# Nanobody substitutions against a prenyltransferase toroid domain

The target is a prenyltransferase alpha-alpha toroid domain-containing protein from Pentapetalae.

Target sequence: MPHLATTYAAVNSLITLGGQAALSSINRDKVYAFLQRMKDPSGCFRMHEKGELDVRACYTAISVASILNILDYQLVENVGNYIISCQTYEGGIAGEPGSEAHGGYTFCGLATMILINEAHRLDLPAVIVTLNSNRLVVL

Starting nanobody (VHH), numbered sequentially along the chain: EVQLVESGGGLVQAGGSLRLSCVASGIDLDEGNMAWYRQPPGNERDWVATIVDDHIYYADSVKGRFTVSRDNAKNTLYLQMNSLEPEDTATYYCWDQHHYIWGQGTLVTVSS

Predicted complex (target, then binder):
């Protein structure tokens, strides 16, 4: 079963070994089709075909697409809206709307918004205060 | 100054409906991300729903029964609550993400 975590690890390993030249070995059409299957209409992604929606999956999918230069408006659609819906009243970002914020989710949400050029839509002061806090639970 | 004022709460029988309003002053709601929370007696605040632009996200416990809408001309956020259950009894708050402000809350009591 294809999985975003293993796809992400493979792409990052190829960057480490040889950058753009090594990346040419990846079937980008096959990766794109996989990312589309993991995409949910809410804007989030799943880590695998029967998995739950997760802000970490958003980061993983968007990162892979950005590295492979296959990111487009279809993959980006509603991602920003979903990430914003995960920001809690304490300022951090949760893995899904209404859940507790954690440092790992907060990093993934912020990084995703930067990659899709929508970081201005977050309450950045609150996110930054949360990331500097030792009070967040890291997954 | 920025203020949020909730209204529309009251006593209602199970199966009934209520519509809550959250009127904002000092901000424009059409640019804001807003949410509804509720606090049952003696418990912590629970998330109910969030609106981001024209997308609305609901807690599983209220999906299909509650509807959020926004009237930008009146600078008001609404929560339409249908098929109310005793477990929906709580003080309902609106929250503005950009300014980190809460309203004072409106009490909803659902009798069996």
């Amino acid at each position: 079963m294809p999985h975003l975590a293993t796809t992400y690890a493979a792409v990052n390993s190829l960057i480490t070994l040889g950058g753009q030249a090594a990346l040419s070995s990846i079937n980008r059409d096959k990766v794109y089709a996989f990312l589309q299957r993991m995409k949910d209409p809410s804007g989030c992604f799943r880590m695998h075909e029967k998995g739950e929606l997760d802000v970490r999956a958003c980061y993983t999918a968007i990162s892979v697409a950005s590295i492979l230069n296959i990111l487009d408006y279809q993959l980006v659609e509603n991602v920003g809206n979903y990430i914003i819906s995960c920001q809690t009243y304490e300022g951090g970002i949760a893995g899904e709307p209404g859940s507790e914020a954690h440092g790992g989710y907060t990093f993934c949400g912020l990084a995703t918004m930067i990659l899709i050029n929508e970081a201005h839509r977050l309450d950045l002061p609150a996110v930054i205060v949360t990331l500097n806090s030792n009070r967040l639970v890291v997954l | 100054e920025v203020q949020l004022v909730e209204s529309g709460g009251g006593l209602v029988q199970a199966g009934g409906s209520l519509r809550l309003s959250c009127v904002a002053s000092g901000i424009d709601l059409d640019e804001g991300n807003m949410a509804w929370y509720r606090q049952p007696p003696g418990n912590e605040r629970d998330w109910v729903a969030t609106i981001v632009d024209d997308h609305i996200y609901y807690a599983d416990s209220v999906k299909g029964r509650f509807t959020v809408s926004r009237d930008n001309a009146k600078n008001t956020l609404y929560l339409q609550m249908n098929s109310l259950e005793p477990e929906d009894t709580a003080t309902y708050y609106c929250w503005d993400q950009h300014h980190y402000i809460w309203g004072q809350g409106t009490l909803v009591t659902v009798s069996s």

All structures and binding effects here are computed predictions that only experiments could confirm.

## His55 to Ser

Replacing His55 with Ser in the binder's CDR2 raises predicted affinity. The histidine lies against target Asn78 and hydrogen-bonds to both it and Asn81. Serine gives up Asn78 but keeps the bond to Asn81 and sits against that helix residue. A short hydroxyl side chain may suit this polar spot better than a ring does. The variant becomes the best design so far.

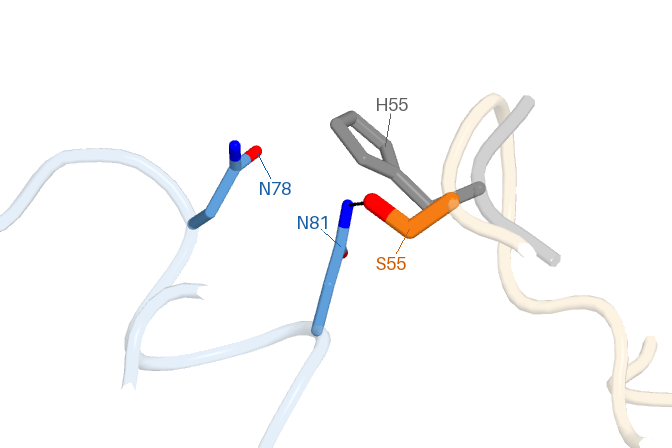
His55 to Ser beside target Asn78 and Asn81, with the old side chain in gray, the new one in orange and target residues in blue. In every panel, a dashed line is a polar contact in that particular model; the text goes by what most predictions agree on, which may be fewer bonds.

## Val52 to Tyr and Tyr100 to Leu

With Val52 changed to Tyr in CDR2 and Tyr100 to Leu in CDR3, predicted affinity is far lower. Before the change, the valine nestles against Asn81, Ile84 and Ser85 on the target helix, while the tyrosine covers target Tyr89, Gly91, Asp123 and Ala126. The variant cannot be placed reliably on the target, so its contacts are unknown. A large ring may crowd the helix, but either substitution could be responsible. Neither is kept.

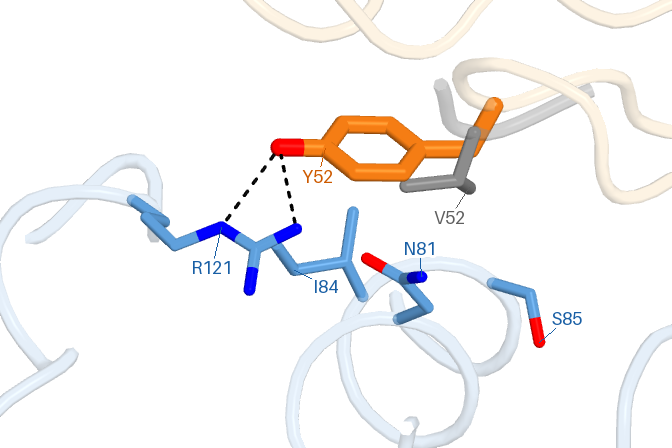
Val52 to Tyr, with target Asn81, Ile84, Ser85 and Arg121.

## Tyr57 to Arg and Trp95 to Ser

Changing Tyr57 to Arg in CDR2 and Trp95 to Ser in CDR3 gives much lower predicted affinity. Tyr57 hydrogen-bonds to the backbone of target Ser42 and Tyr82, and also rests on Ser85 and Pro97. Trp95 lies against the target loop at Thr88 and Tyr89. Trading these broad rings for a flexible charged chain and a small polar one plausibly weakens both patches, though the variant has no dependable modelled position to show it. Both aromatics stay.

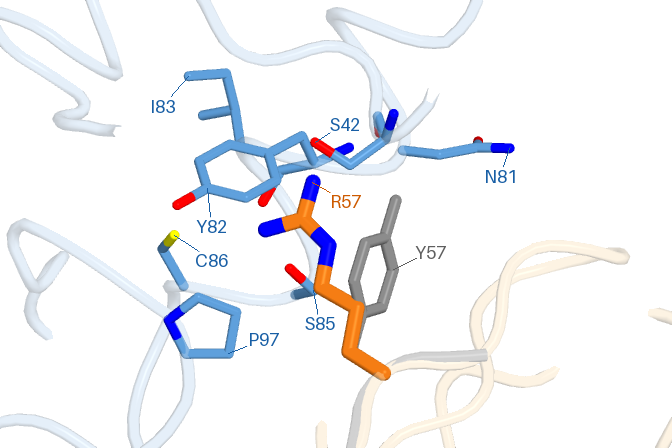
Tyr57 to Arg, laid onto the earlier design's pose, near target Ser42, Tyr82, Ser85 and Pro97.

## Thr50 to Ser and Tyr100 to Thr

Predicted affinity is far lower when Thr50 in CDR2 becomes Ser and Tyr100 becomes Thr. Serine lacks the methyl group of Thr50, which touches target Ser85, and threonine is much smaller than the ring that spans target Tyr89 to Asp123. How the variant would sit is uncertain, and the two effects cannot be separated. The pair is dropped.

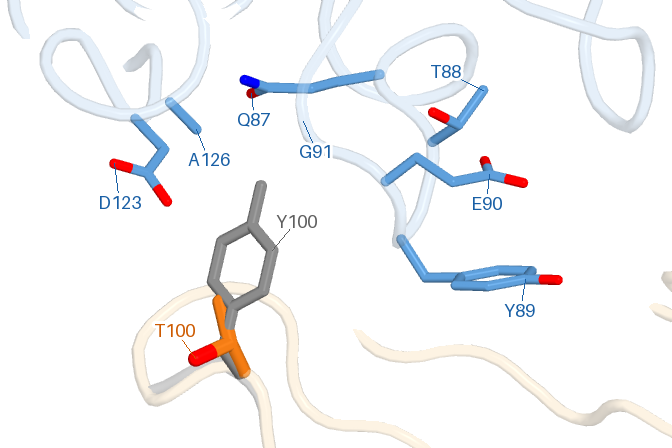
Tyr100 to Thr, laid onto the earlier design's pose, near target Tyr89, Gly91, Asp123 and Ala126.

## Tyr57 to Phe and Trp95 to Phe

Substituting Phe for both Tyr57 and Trp95 leaves predicted affinity much lower. No trustworthy arrangement of the complex emerges. Phe57 lacks the hydroxyl that lets tyrosine bond to the target backbone, and Phe95 offers target Thr88 and Tyr89 a smaller ring. Aromatic character alone seems insufficient at one or both positions, and the variant is set aside.

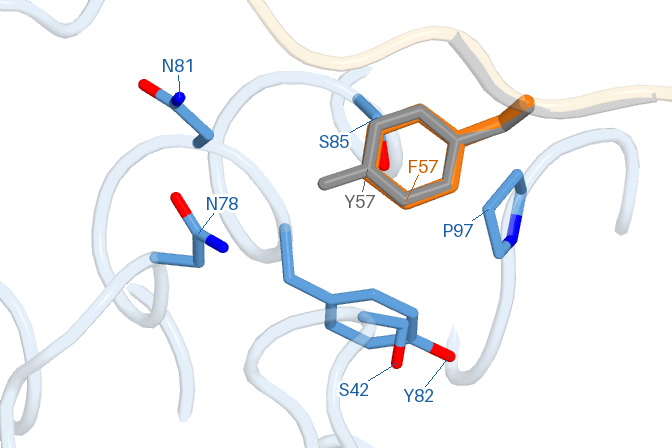
Tyr57 to Phe, laid onto the earlier design's pose, near target Ser42, Tyr82, Ser85 and Pro97.

## Ser55 to Asp and Tyr57 to Phe

A variant combining Ser55 to Asp with Tyr57 to Phe has far lower predicted affinity. Its binding mode is unresolved. Aspartate replaces the serine that bonds to target Asn81 with a charged group that cannot donate a hydrogen bond, and phenylalanine again removes the hydroxyl near target Ser42 and Tyr82. The repeated loss points toward Tyr57, although it has not been changed alone. Ser55 and Tyr57 remain.

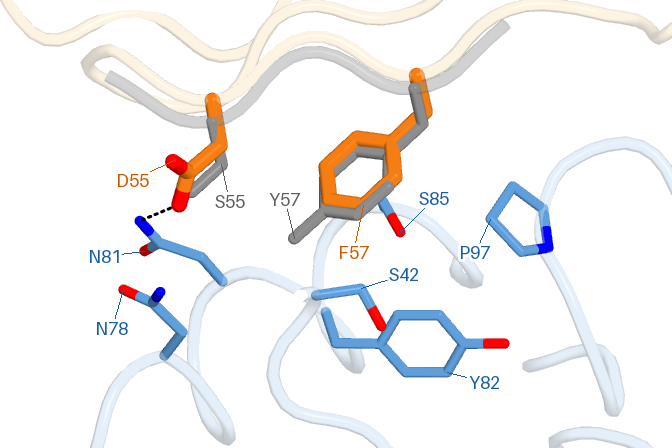
Ser55 to Asp and Tyr57 to Phe, with target Ser42, Asn78, Asn81, Tyr82, Ser85 and Pro97.

## Val52 to Ile and Gln97 to Asn

Val52 to Ile, together with Gln97 to Asn in CDR3, makes predicted affinity much lower. Isoleucine adds a carbon where valine already meets the target helix. Asparagine shortens the side chain that hydrogen-bonds to target Gln87. Crowding or lost reach could each explain the result, but the complex is too uncertain to tell. Neither substitution is carried forward.

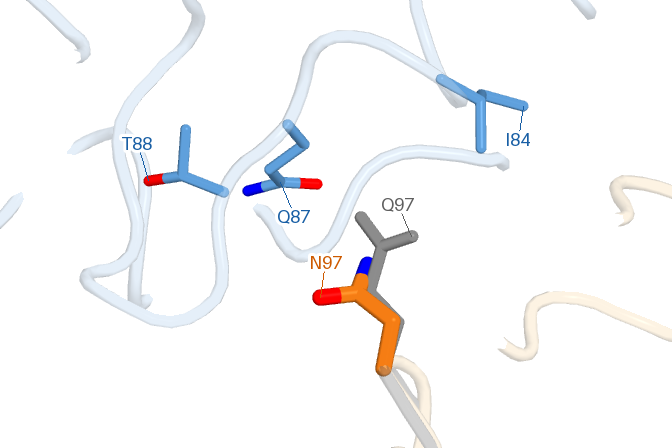
Gln97 to Asn, laid onto the earlier design's pose, with target Ile84, Gln87 and Thr88.

## Gly32 to His and Tyr100 to Asn

Predicted affinity is far higher with Gly32 changed to His in CDR1 and Tyr100 to Asn. Position 32 makes no lasting contact with the target in either form. Asn100 gives up the tyrosine's broad coverage and instead hydrogen-bonds to the backbone of target Tyr89. Binder Gln97 also shifts its bond from the side chain of target Gln87 to the backbone.

A compact amide may match this loop's backbone in a way that Tyr, Leu and Thr do not. However, His32 could contribute indirectly by shaping CDR1, so the gain belongs to the pair. Both enter the best design so far.

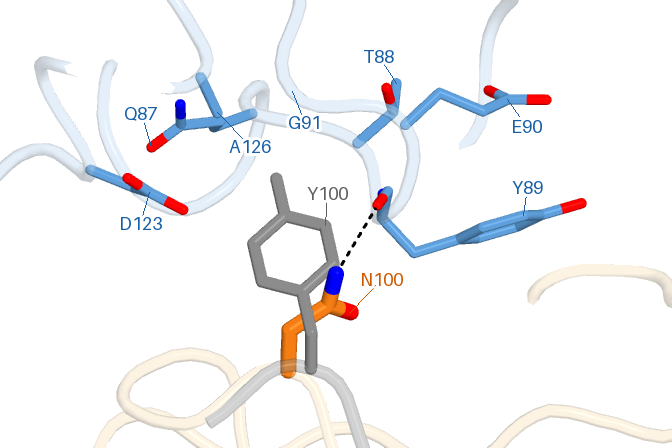
Tyr100 to Asn beside target Gln87 to Gly91, Asp123 and Ala126.

## Asn33 to Gly and Asp53 to Gly

Putting Gly in place of both Asn33 in CDR1 and Asp53 in CDR2 yields higher predicted affinity. Position 33 only grazes target Ile84 before and after. Gly53 loses the aspartate's salt bridge to target Arg121 and has no persistent contact of its own.

The neighbors rearrange. The backbone of binder Val52 gains a hydrogen bond to target Asn81, while binder Tyr57 loses touch with that residue. Binder Gln97 trades its bonds to the backbone of target Ile84 and Gln87 for contact with Ile84 and a bond to the Gln87 side chain. Removing side chains may let the loops settle more comfortably, outweighing the salt bridge. Both glycines are carried forward.

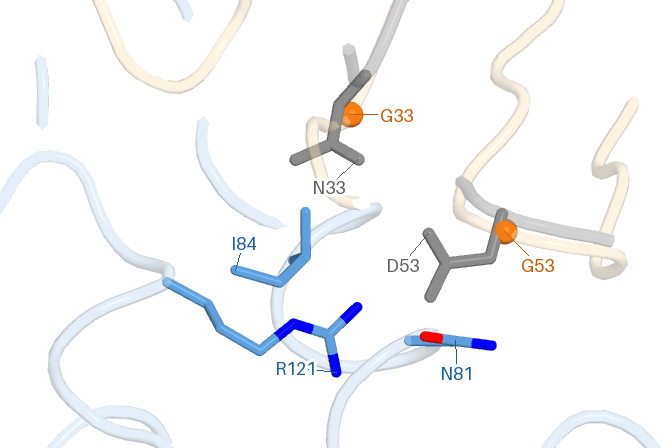
Asn33 to Gly and Asp53 to Gly, with target Asn81, Ile84 and Arg121.

## Gly33 to Arg

Gly33 to Arg alone brings much lower predicted affinity. The arginine reaches target Ile84 and Arg121 and bonds to the Arg121 backbone, but it puts like charges close together. CDR3 also loses contacts: Gln97 no longer bonds to the backbone of target Arg121, and His98 lets go of target His120 and Arg121. Bulk and repulsion probably cost more than the new contacts provide, so Gly33 stays.

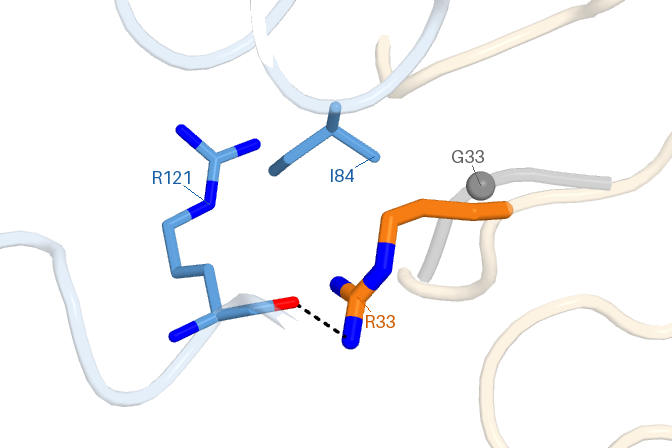
Gly33 to Arg, with target Ile84 and Arg121.

## Ile56 to Thr and His98 to Arg

Predicted affinity is about the same after Ile56 to Thr in CDR2 and His98 to Arg in CDR3. Neither residue at 56 engages the target consistently. Arg98 does what histidine did, bonding to the backbone of target His120 and lying along Arg121. Preserving those contacts likely explains the tie, and the best design so far is unchanged.

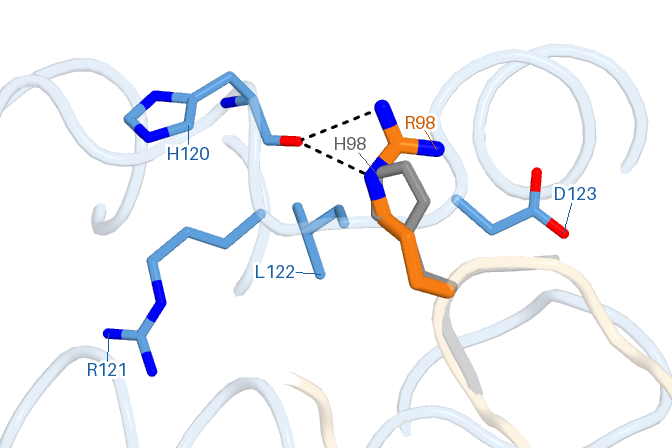
His98 to Arg, with target His120, Arg121, Leu122 and Asp123.

## Gly33 to Tyr

With Tyr replacing Gly33, predicted affinity is far lower. The glycine's faint contact with target Ile84 gives way to a complex that cannot be modelled reliably. Because tyrosine is uncharged, this result and the arginine one together suggest limited room at position 33, or a loop shape that prefers glycine. The substitution is discarded.

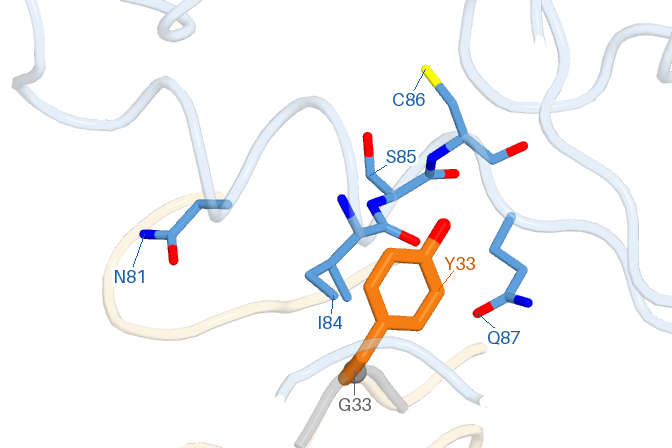
Gly33 to Tyr, laid onto the earlier design's pose, near target Asn81, Ile84, Ser85 and Gln87.

## Leu29 to Ile and Glu31 to Asp

Leu29 to Ile and Glu31 to Asp, both in CDR1, leave predicted affinity essentially level. Neither position holds a contact with the target before or after, and each keeps its chemical character. The pair is not adopted.

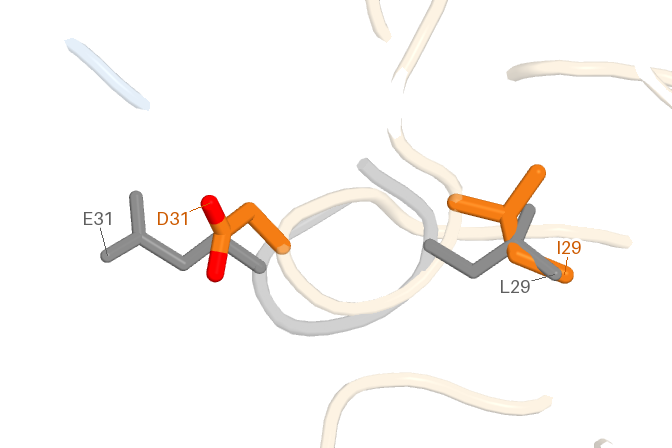
Leu29 to Ile and Glu31 to Asp, with no target residue close enough to be drawn.

## Val52 to Tyr

On its own, Val52 to Tyr results in much lower predicted affinity. The tyrosine still touches target Asn81 and gains a hydrogen bond to Arg121, but loses the backbone bond to Asn81 and the fit against Ile84 and Ser85. Binder Ser55 also parts from target Asn81, and binder Tyr57 loses its bond to the target Ser42 backbone. The ring appears to pry CDR2 away from the helix, which could also account for the earlier loss alongside Leu100. Val52 is retained.

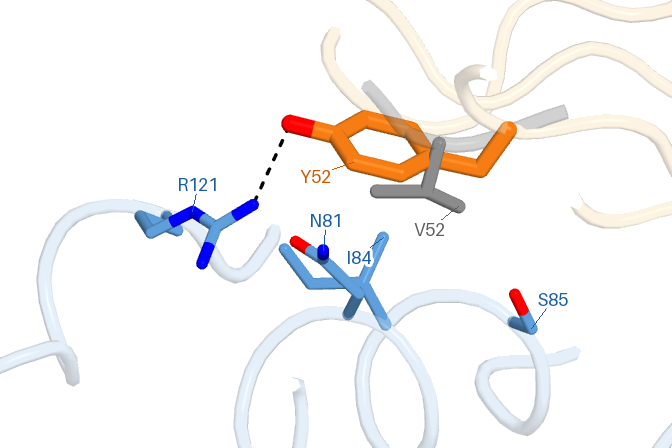
Val52 to Tyr, with target Asn81, Ile84, Ser85 and Arg121.

## Glu31 to Asp

Glu31 to Asp alone makes little difference to predicted affinity. The glutamate has no regular target partner, and the aspartate only brushes target Arg121, apparently too lightly to matter. Glu31 stays.

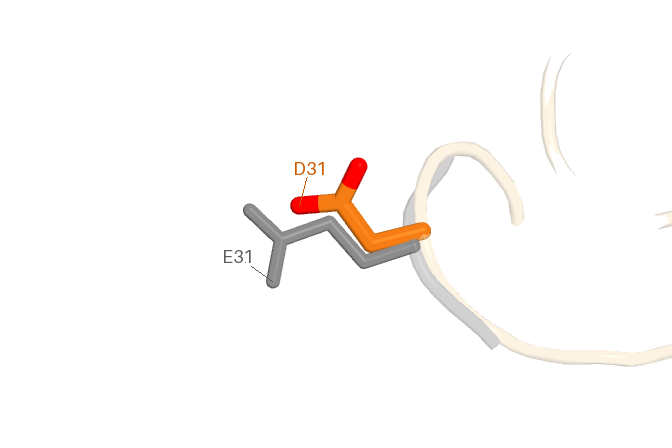
Glu31 to Asp, with no target residue close enough to be drawn.

## The resulting design and what the target favors

The best design overall carries Gly32 to His, Asn33 to Gly, Asp53 to Gly, His55 to Ser and Tyr100 to Asn. Its predicted affinity is far higher than that of the starting nanobody, and its interface is modelled with confidence.

Final sequence: EVQLVESGGGLVQAGGSLRLSCVASGIDLDEHGMAWYRQPPGNERDWVATIVGDSIYYADSVKGRFTVSRDNAKNTLYLQMNSLEPEDTATYYCWDQHHNIWGQGTLVTVSS

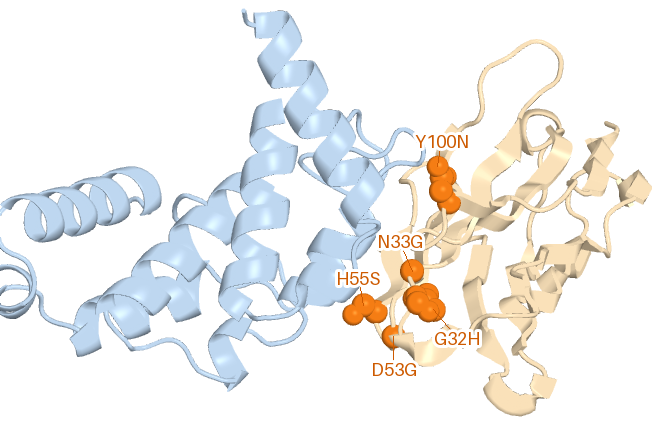
The final complex, with the target in pale blue, the binder in pale orange and side chains that differ from the start as orange spheres.

Along the target helix from Asn81 to Ser85, the predictions favor compact binder residues: Thr50 against Ser85, Val52 close to the helix and Ser55 bonding to Asn81. Glycines at 33 and 53 are favored as a pair, even at the cost of a salt bridge.

Aromatics cover the neighboring loops. Binder Tyr37, Trp95 and Trp102 surround target Tyr89, Trp47 meets target Pro97 and Gly98, and Tyr57 combines ring contact with bonds to the target Ser42 and Tyr82 backbone. The framework residues 37, 47 and 102 are untested, and the case for Thr50, Tyr57, Trp95 and Gln97 rests on paired substitutions.

In CDR3, the predictions favor polar side chains that reach the target backbone: Gln97 to Arg121 (as well as the Gln87 side chain), His or Arg at 98 to His120, and Asn100, introduced with His32, to Tyr89. They argue against bulky residues at binder positions 33 and 52, especially a positive charge at 33 beside target Arg121, and against new contacts that displace the existing hydrogen bonds.